A lysine projecting from a helix, with phenylalanines on either side, marked the site on the bacterial UPF0235 protein A2511_10715 that an antibody Fv was designed to recognize. All structures and outcomes described here were computed, not measured.

Target sequence: MDCLHLEKDGSITILIYVQPRSSKTAIQGFHAGALKLCTTAPPVDGKANTAITQFIAKFFGIPKSGVTLKKGDQSRHKSFSLKGLTLDQAQAALAEI

Starting Fv: VH: QVQLVQSGAEVKKPGSSVKVSCKASGGDFDTFNISWVRQAPGQGLEWMGWIFLLANKINYAQKFQGRVIITADESSNTAYMELNSLKSEDTAVYYCAKKQRIRAPRGGGAVRTGLDIWGQGTMVTVSS VL: DIVLTQTPLSLPVSLGDQASISCRSSQSLLRSNGNTNFHWYLQKPGQSPKLLIYKVSNRFSGVPDRFSGSGSGTDFTLKISRVEAEDLGVYFCSQSTRYPIITFGAGTKLELK

Predicted complex (target, then binder):
């Protein structure tokens, strides 16, 4: 899965492409090797990062504390660290999309 | 804690449509994957399709593609299944059921696999 | 498409008997990561189906330990070590390993002799 990378510490990095100005935060497929999410807030807004963090935690079924923004605080191209799940579990969740 | 409550029985004429509702209580509705499954009298179970709101994704069984419309309304925590161009062969009990989302031990993520919560079923009778 | 074939279709028993139900898949359900989304449901008369066993061998919450599931690849088995009256009904096998579809077996009716 192009958007998932296993790190040395066992955490997973997920690549996110944010499409703004949507009625809700939801998956919209894949974009250039990233998981495409639409959001209600602009990608440069801290509220967008909070909404995406909550969405990722819900989608993978892990605590919000296990989801941390790594890069792209003010960018459509974001990466997040996921803790508390294996690469196989993350791949399985995305394969059912 | 999660319950799925379906709309009441319906009697329909051939060529008409039916729309069955499935209202969820408990849990977080937008994380649900809800399947529709039917059972003709004395027969087995037949999967029709599912909706997954977080993924903004709907999938239909090939047999029903073009006749079934699955939707949901997050504001009312309700999923819907509409079956068009009804035939006598569509006489069945229609169930909604959600996939498990069991948190793995020690917080190791969610497991989505079997259909753990089922609605009570909605009898749809198609008679000429 | 994946076809699940259950045998037998009818299984008459006496209370206290051991019962065994087989389900065979037309294609292997083993994934490269070892996951097999294969399940058993029980439908008692007049009720909705209920999840009994998920992912081959895991008992769902509240399911007594007299129920056990096993199998791999194409061949799966549900066993009941000592049948009780509450176990009577129709058992369905199911798979959800092959995205996006869900498939059911035709059912096995567990009934008194």
């Amino acid at each position: 899965m192009d958007c998932l990378h296993l790190e040395k510490d066992g955490s997973i990095t997920i690549l996110i492409y944010v499409q703004p100005r949507s009625s809700k935060t939801a998956i919209q497929g894949f974009h250039a090797g990233a998981l495409k999410l639409c959001t209600t807030a602009p990608p440069v807004d801290g509220k967008a990062n909070t909404a995406i963090t909550q969405f990722i935690a819900k989608f993978f079924g892990i605590p919000k504390s296990g989801v941390t923004l790594k890069k792209g605080d003010q960018s459509r191209h974001k990466s997040f660290s996921l803790k508390g799940l294996t690469l196989d579990q993350a791949q399985a969740a995305l394969a059912e999309i | 804690q999660v319950q799925l409550v379906q709309s009441g029985a319906e009697v329909k004429k051939p060529g008409s449509s039916v729309k069955v509702s499935c209202k969820a209580s408990g849990g977080d509705f937008d994380t649900f994957n809800i399947s529709w499954v039917r059972q003709a009298p004395g027969q087995g179970l037949e999967w029709m399709g599912w909706i997954f709101l977080l993924a903004n994704k709907i999938n239909y069984a090939q047999k029903f593609q073009g006749r079934v419309i699955i939707t949901a309304d997050e504001s009312s925590n309700t999923a819907y299944m509409e079956l068009n161009s009804l035939k006598s062969e569509d006489t069945a009990v229609y169930y909604c059921a959600k996939k498990q989302r069991i948190r793995a031990p020690r917080g190791g993520g969610a497991v989505r696999t079997g259909l753990d919560i089922w609605g009570q079923g909605t009898m749809v009778t198609v008679s000429s | 498409d994946i076809v699940l074939t259950q045998t037998p279709l009818s299984l008459p028993v006496s209370l206290g008997d051991q019962a065994s139900i087989s389900c065979r898949s037309s294609q292997s359900l083993l994934r490269s990561n070892g996951n097999t989304n294969f399940h058993w449901y029980l439908q008692k008369p007049g009720q909705s189906p209920k999840l009994l066993i998920y992912k081959v061998s895991n008992r769902f919450s509240g399911v007594p330990d007299r129920f056990s599931g096993s199998g791999s690849g194409t061949d799966f088995t549900l066993k009941i070590s000592r049948v009780e009256a509450e176990d009577l009904g129709v058992y369905f096998c199911s798979q959800s390993t092959r995205y996006p579809i869900i498939t059911f077996g035709a059912g096995t009716k567990l009934e008194l002799k």

Binder residues are labelled VH or VL and numbered sequentially along each chain; unlabelled residues belong to the target. Initially, VH Asp28 and VH Asp30 formed salt bridges with that lysine, Lys58, while VH Leu54 lay against Phe55, Lys58 and Phe59. The VH CDR3 loop hydrogen-bonded to the backbone around Phe60 and Gly84, and VL Tyr99 rested on the C-terminal Ala95, Glu96 and Ile97. Each round was compared with the parent, the best design up to that point.

For the VH F52W and VL N33Y variant, the predicted strength of binding grew. VH Trp52 kept the phenylalanine's contact with Phe59 and reached Glu96, while VL Tyr33 covered Gln91, Ala92 and Ala95, where the asparagine had made no steady contact. VL Gly34 gained a backbone hydrogen bond to Asp88, and VH Lys99 lost its salt bridge with Glu96. The larger rings probably buried more helical surface, though their contributions could not be separated. Both were kept.

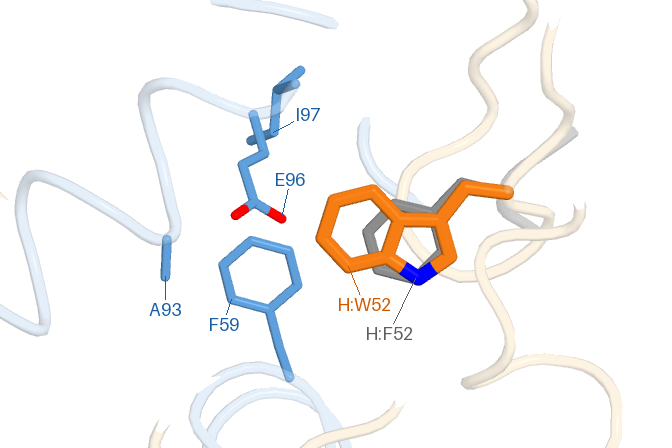
VH F52W near Phe59, Glu96 and Ile97, with the old side chain in gray, the new in orange and target residues in blue. These views use one predicted model apiece and draw its polar contacts as dashes; the text follows the consensus of the predictions, so the two can differ.

The prediction for VL Y99N was an improvement. The tyrosine had packed against Glu96 and Ile97 and hydrogen-bonded to the Ile97 backbone, whereas the asparagine made no lasting contact. The contacts did not explain the gain. The variant became the parent.

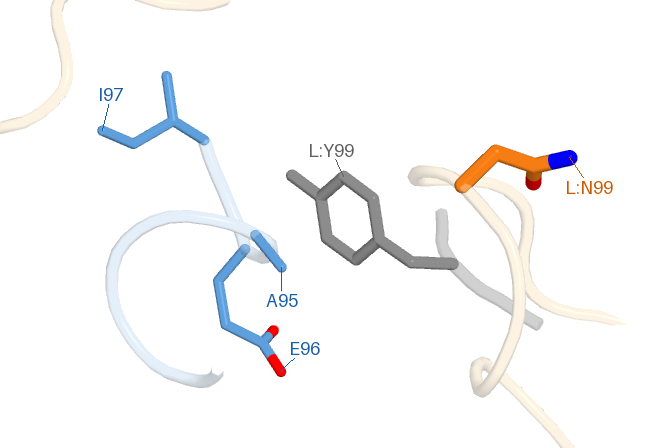
VL Y99N beside Ala95, Glu96 and Ile97.

VH D28A/L53Q/N56F/G109L was expected to weaken binding greatly, and was discarded. In the parent, VH Asp28 paired with Lys58, VH Leu53 grazed Lys24, VH Asn56 bonded to the Ile27 backbone, and VH Gly109 used its own backbone to bond with Gly84 and Gln89. The variant could not be placed reliably on the target. Lost polar partners or crowding at the glycine might have been responsible.

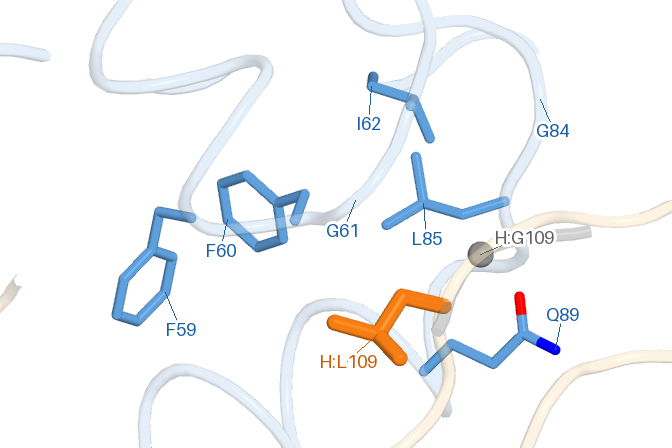
VH G109L among Phe60, Gly84, Leu85 and Gln89.

VH R101H/A104N/A110P with VL G34P was computed to be neutral for binding. VH His101 gave up the arginine's packing and backbone hydrogen bond at Phe59 and settled against Gly61. VH Pro110 reached Ile62, Leu85 and Gln89, where alanine had only brushed Phe60 and Gly61. VL Pro34, lacking an amide hydrogen, exchanged a hydrogen bond to Asp88 for packing, and VH 104 stayed clear of the target. Gains and losses may have cancelled, and the parent stood.

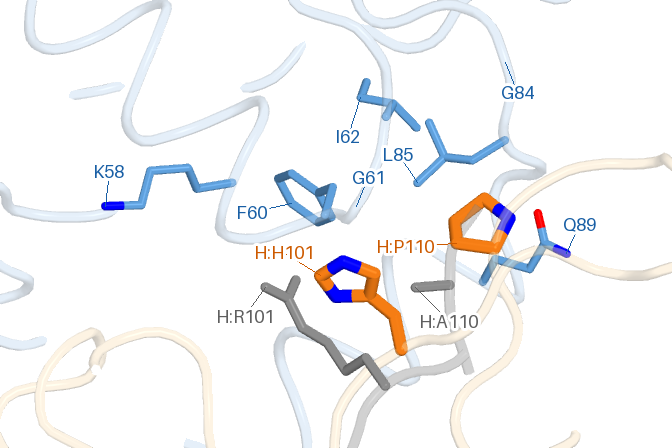
VH R101H/A110P with Lys58, Gly61, Ile62, Leu85 and Gln89.

With VH L54M/A110L, the modelled Fv appeared to bind more tightly. VH Met54 preserved the packing against Phe55, Lys58 and Phe59 and added a main-chain hydrogen bond with Ile27. VH Leu110 turned alanine's glancing contact into packing on Gly61 and a main-chain bond with Phe60. Flexible methionine may have let its loop sit closer to the target strand, where VH Asn56 now bonded to Gln28. The pair was carried forward.

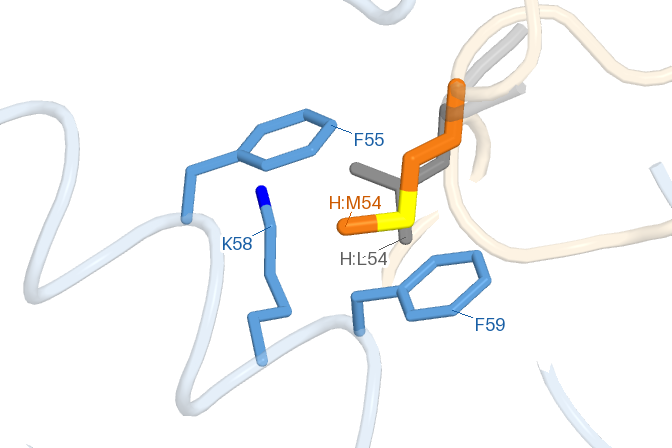
VH L54M against Phe55, Lys58 and Phe59.

Carrying VH D28E/R101I/G109S and VL Y33E, the Fv was predicted to bind far worse than the parent. VH Glu28 maintained the Lys58 salt bridge, but VH Ile101 lost the arginine's hydrogen bonds to the Lys58 and Phe59 backbone. VH Ser109 merely skimmed Gln89, without the glycine's bonds to it and Gly84. VL Glu33 left the Gln91, Ala92 and Ala95 surface, perhaps repelled by nearby Asp88. The damage was probably cumulative, and nothing was kept.

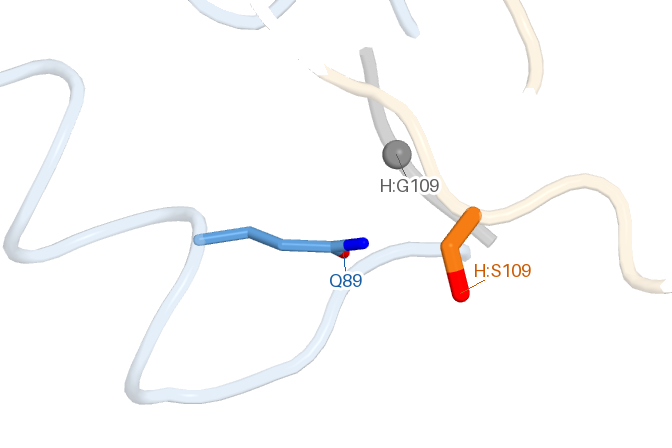
VH G109S near Gln89, with the parent superimposed on the new pose.

For the VH R112W variant, predicted binding strength fell. Arginine had both packed against Glu96 and paired with its charge; tryptophan could only pack. The bond between VH Gly109 and Gly84 also disappeared. This single replacement suggested that Glu96 needed a positive partner more than a broad ring, and the arginine stayed.

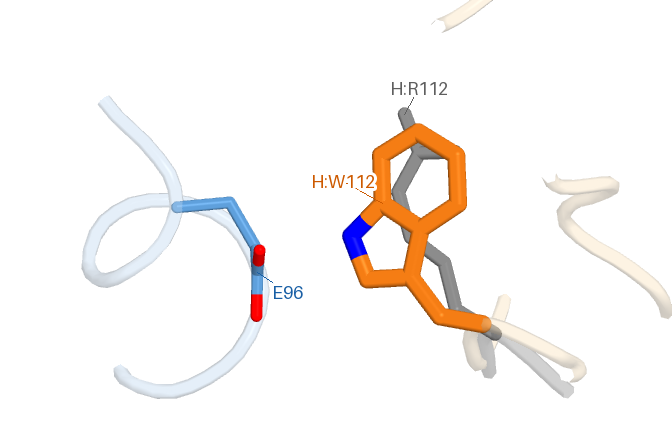
VH R112W beside Glu96.

The computed result for VH N33Q/W50F/N56D with VL N35G was an improvement. The longer VH Gln33 hydrogen-bonded to Glu96, which asparagine had not reached, and VH Asp56 retained the bond to Gln28. VH Phe50 dropped tryptophan's marginal contact with Glu96, and VL 35 remained off the target. VH Lys57 and VL Asn99 gained bonds to the Glu96 backbone, while VH Asp28 went from salt bridge to packing at Lys58. Fuller hydrogen bonding around Glu96 plausibly explained the gain, and the whole set entered the parent.

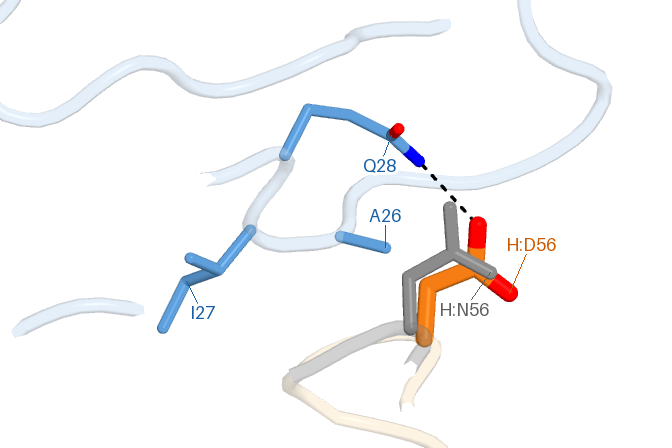
VH N56D beside Ala26, Ile27 and Gln28.

VH Q33E/L110H/V111L with VL Y33K was expected to weaken binding sharply. VH Glu33 lost the glutamine's bond to Glu96, as like charges would suggest. VH His110 still lay on Gly61, and VH Leu111 lost valine's faint contact with Gln89. VL Lys33 gave up tyrosine's packing on Met1 but held Gln91 and paired with Asp88. That salt bridge evidently could not offset the losses, which included hydrogen bonds from VH Lys57, VH Arg101 and VH Gly109. The set was rejected.

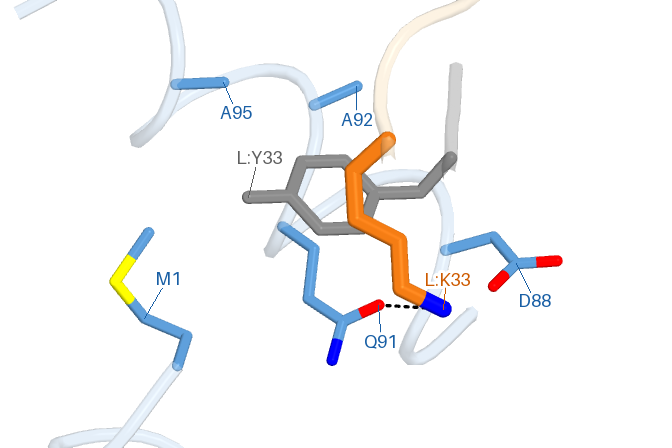
VL Y33K with Met1, Asp88 and Gln91.

VH G109P/R112W was predicted to be unfavorable for binding. VH Pro109 packed against Leu85 and Gln89 in place of the glycine's backbone bonds to Gly84 and Gln89, and VH Trp112 again forfeited the Glu96 salt bridge. Since tryptophan alone had been harmful, the proline's share was uncertain. Neither was kept.

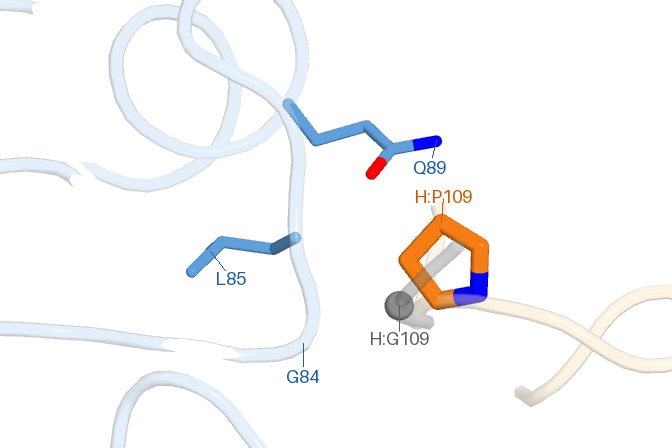
VH G109P beside Gly84, Leu85 and Gln89.

With VH P105G/T113I, the modelled Fv appeared to bind about as tightly. Neither position steadily touched the target before or after, and the loss of the VH Gly107 bond to Gln89 seemed to cost little. The parent was unchanged.

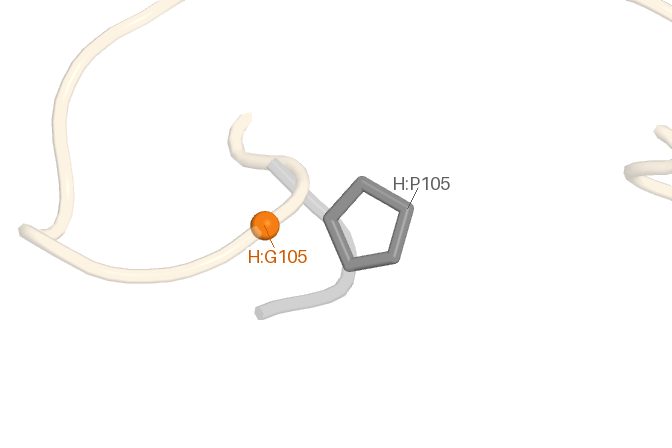
VH P105G, with no target residue close enough to be drawn.

Carrying VH R112W and VL F60Y, the Fv bound worse than the parent in the prediction. VL 60 lay off the interface in both forms. VH Trp112 lacked the arginine's salt bridge, and VH Gly107 and VH Gly109 lost their backbone bonds to the target. VH Lys99 took up pairing with Glu96 but apparently could not compensate, and the variant was dropped.

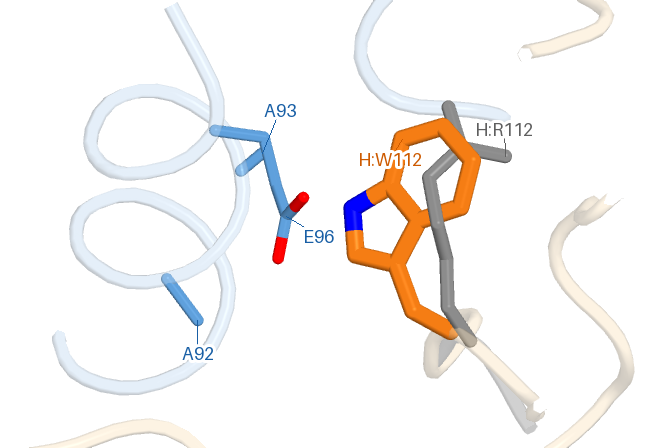
VH R112W near Ala92, Ala93 and Glu96.

For the VH T31S/R112W variant, computed binding strength declined. VH Ser31 lost threonine's packing against Lys58, and Glu96 lost both the VH Arg112 salt bridge and the VH Gln33 hydrogen bond. Salt bridges regained by VH Asp28 and VH Lys99 did not rescue it. The tryptophan was the likelier cause, and the parent remained.

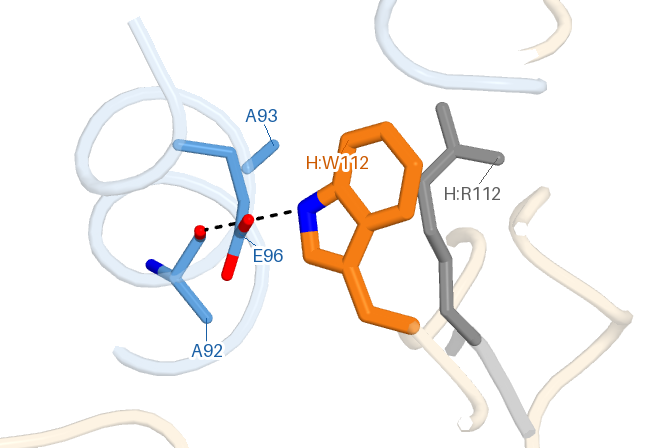
VH R112W with Ala92, Ala93 and Glu96.

The prediction for VH T31S/K57S was a neutral change. Here VH Ser31 packed against Lys58 as threonine had, while VH Ser57 lost the lysine's bond to the Glu96 backbone. That bond therefore seemed dispensable. Neither replacement was adopted.

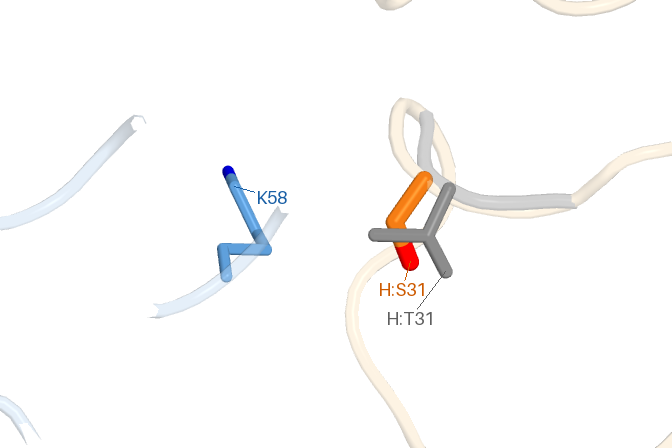
VH T31S beside Lys58.

VH K57Y with VL Y33L was expected to weaken binding. VH Tyr57 traded the bond to the Glu96 backbone for packing on Ile97. VL Leu33 held Gln91 but not Met1, and neighboring VL Gly34 lost its bond to Asp88. Because removing the lysine had been tolerated, suspicion fell on the loss of the VL ring, although the new VH tyrosine could also have contributed. Both were discarded.

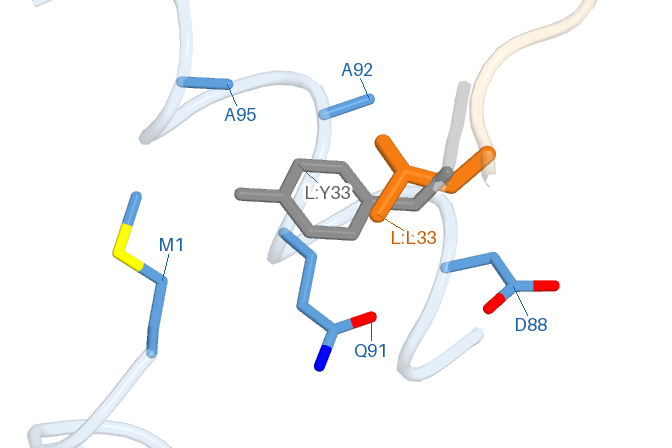
VL Y33L with Met1, Asp88 and Gln91.

The best design was thus the one from round eight, carrying VH N33Q/W50F/F52W/L54M/N56D/A110L and VL N33Y/N35G/Y99N. It had a confidently modelled interface and was predicted to bind far better than the starting Fv.

Final Fv: VH: QVQLVQSGAEVKKPGSSVKVSCKASGGDFDTFQISWVRQAPGQGLEWMGFIWLMADKINYAQKFQGRVIITADESSNTAYMELNSLKSEDTAVYYCAKKQRIRAPRGGGLVRTGLDIWGQGTMVTVSS VL: DIVLTQTPLSLPVSLGDQASISCRSSQSLLRSYGGTNFHWYLQKPGQSPKLLIYKVSNRFSGVPDRFSGSGSGTDFTLKISRVEAEDLGVYFCSQSTRNPIITFGAGTKLELK

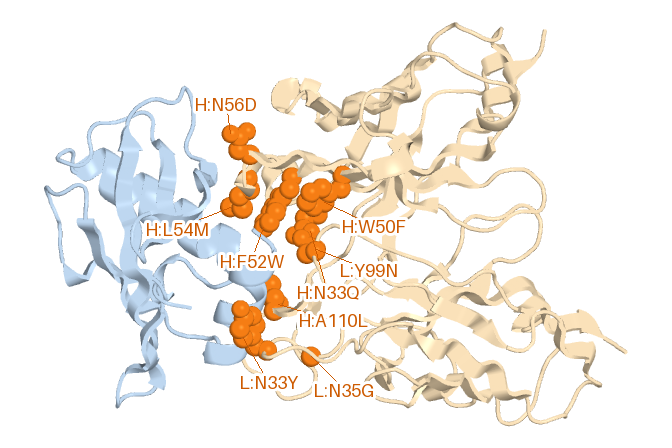
The final complex, with the target in pale blue, the binder in pale orange and side chains that differ from the start as orange spheres.

The predictions favored a binder that covered the target's helices with large side chains and met its charges with polar partners. The Phe55 and Phe59 patch suited methionine at VH 54 and tryptophan at VH 52, with VH Asp30 pairing with Lys58 alongside. Glu96 was best served by arginine at VH 112, supported by glutamine at VH 33 and a small amide at VL 99. The surface around Gln91 favored tyrosine at VL 33. Along the target's loops, the preferred designs kept glycine at VH 109 for backbone bonding, leucine at VH 110 against Gly61, and a hydrogen-bonding side chain at VH 101. The clearest thing to avoid was tryptophan in place of VH Arg112. An acid facing Glu96, or any replacement of VH Gly109 or VL Tyr33, also appeared only in poorer designs, though always in company with other changes.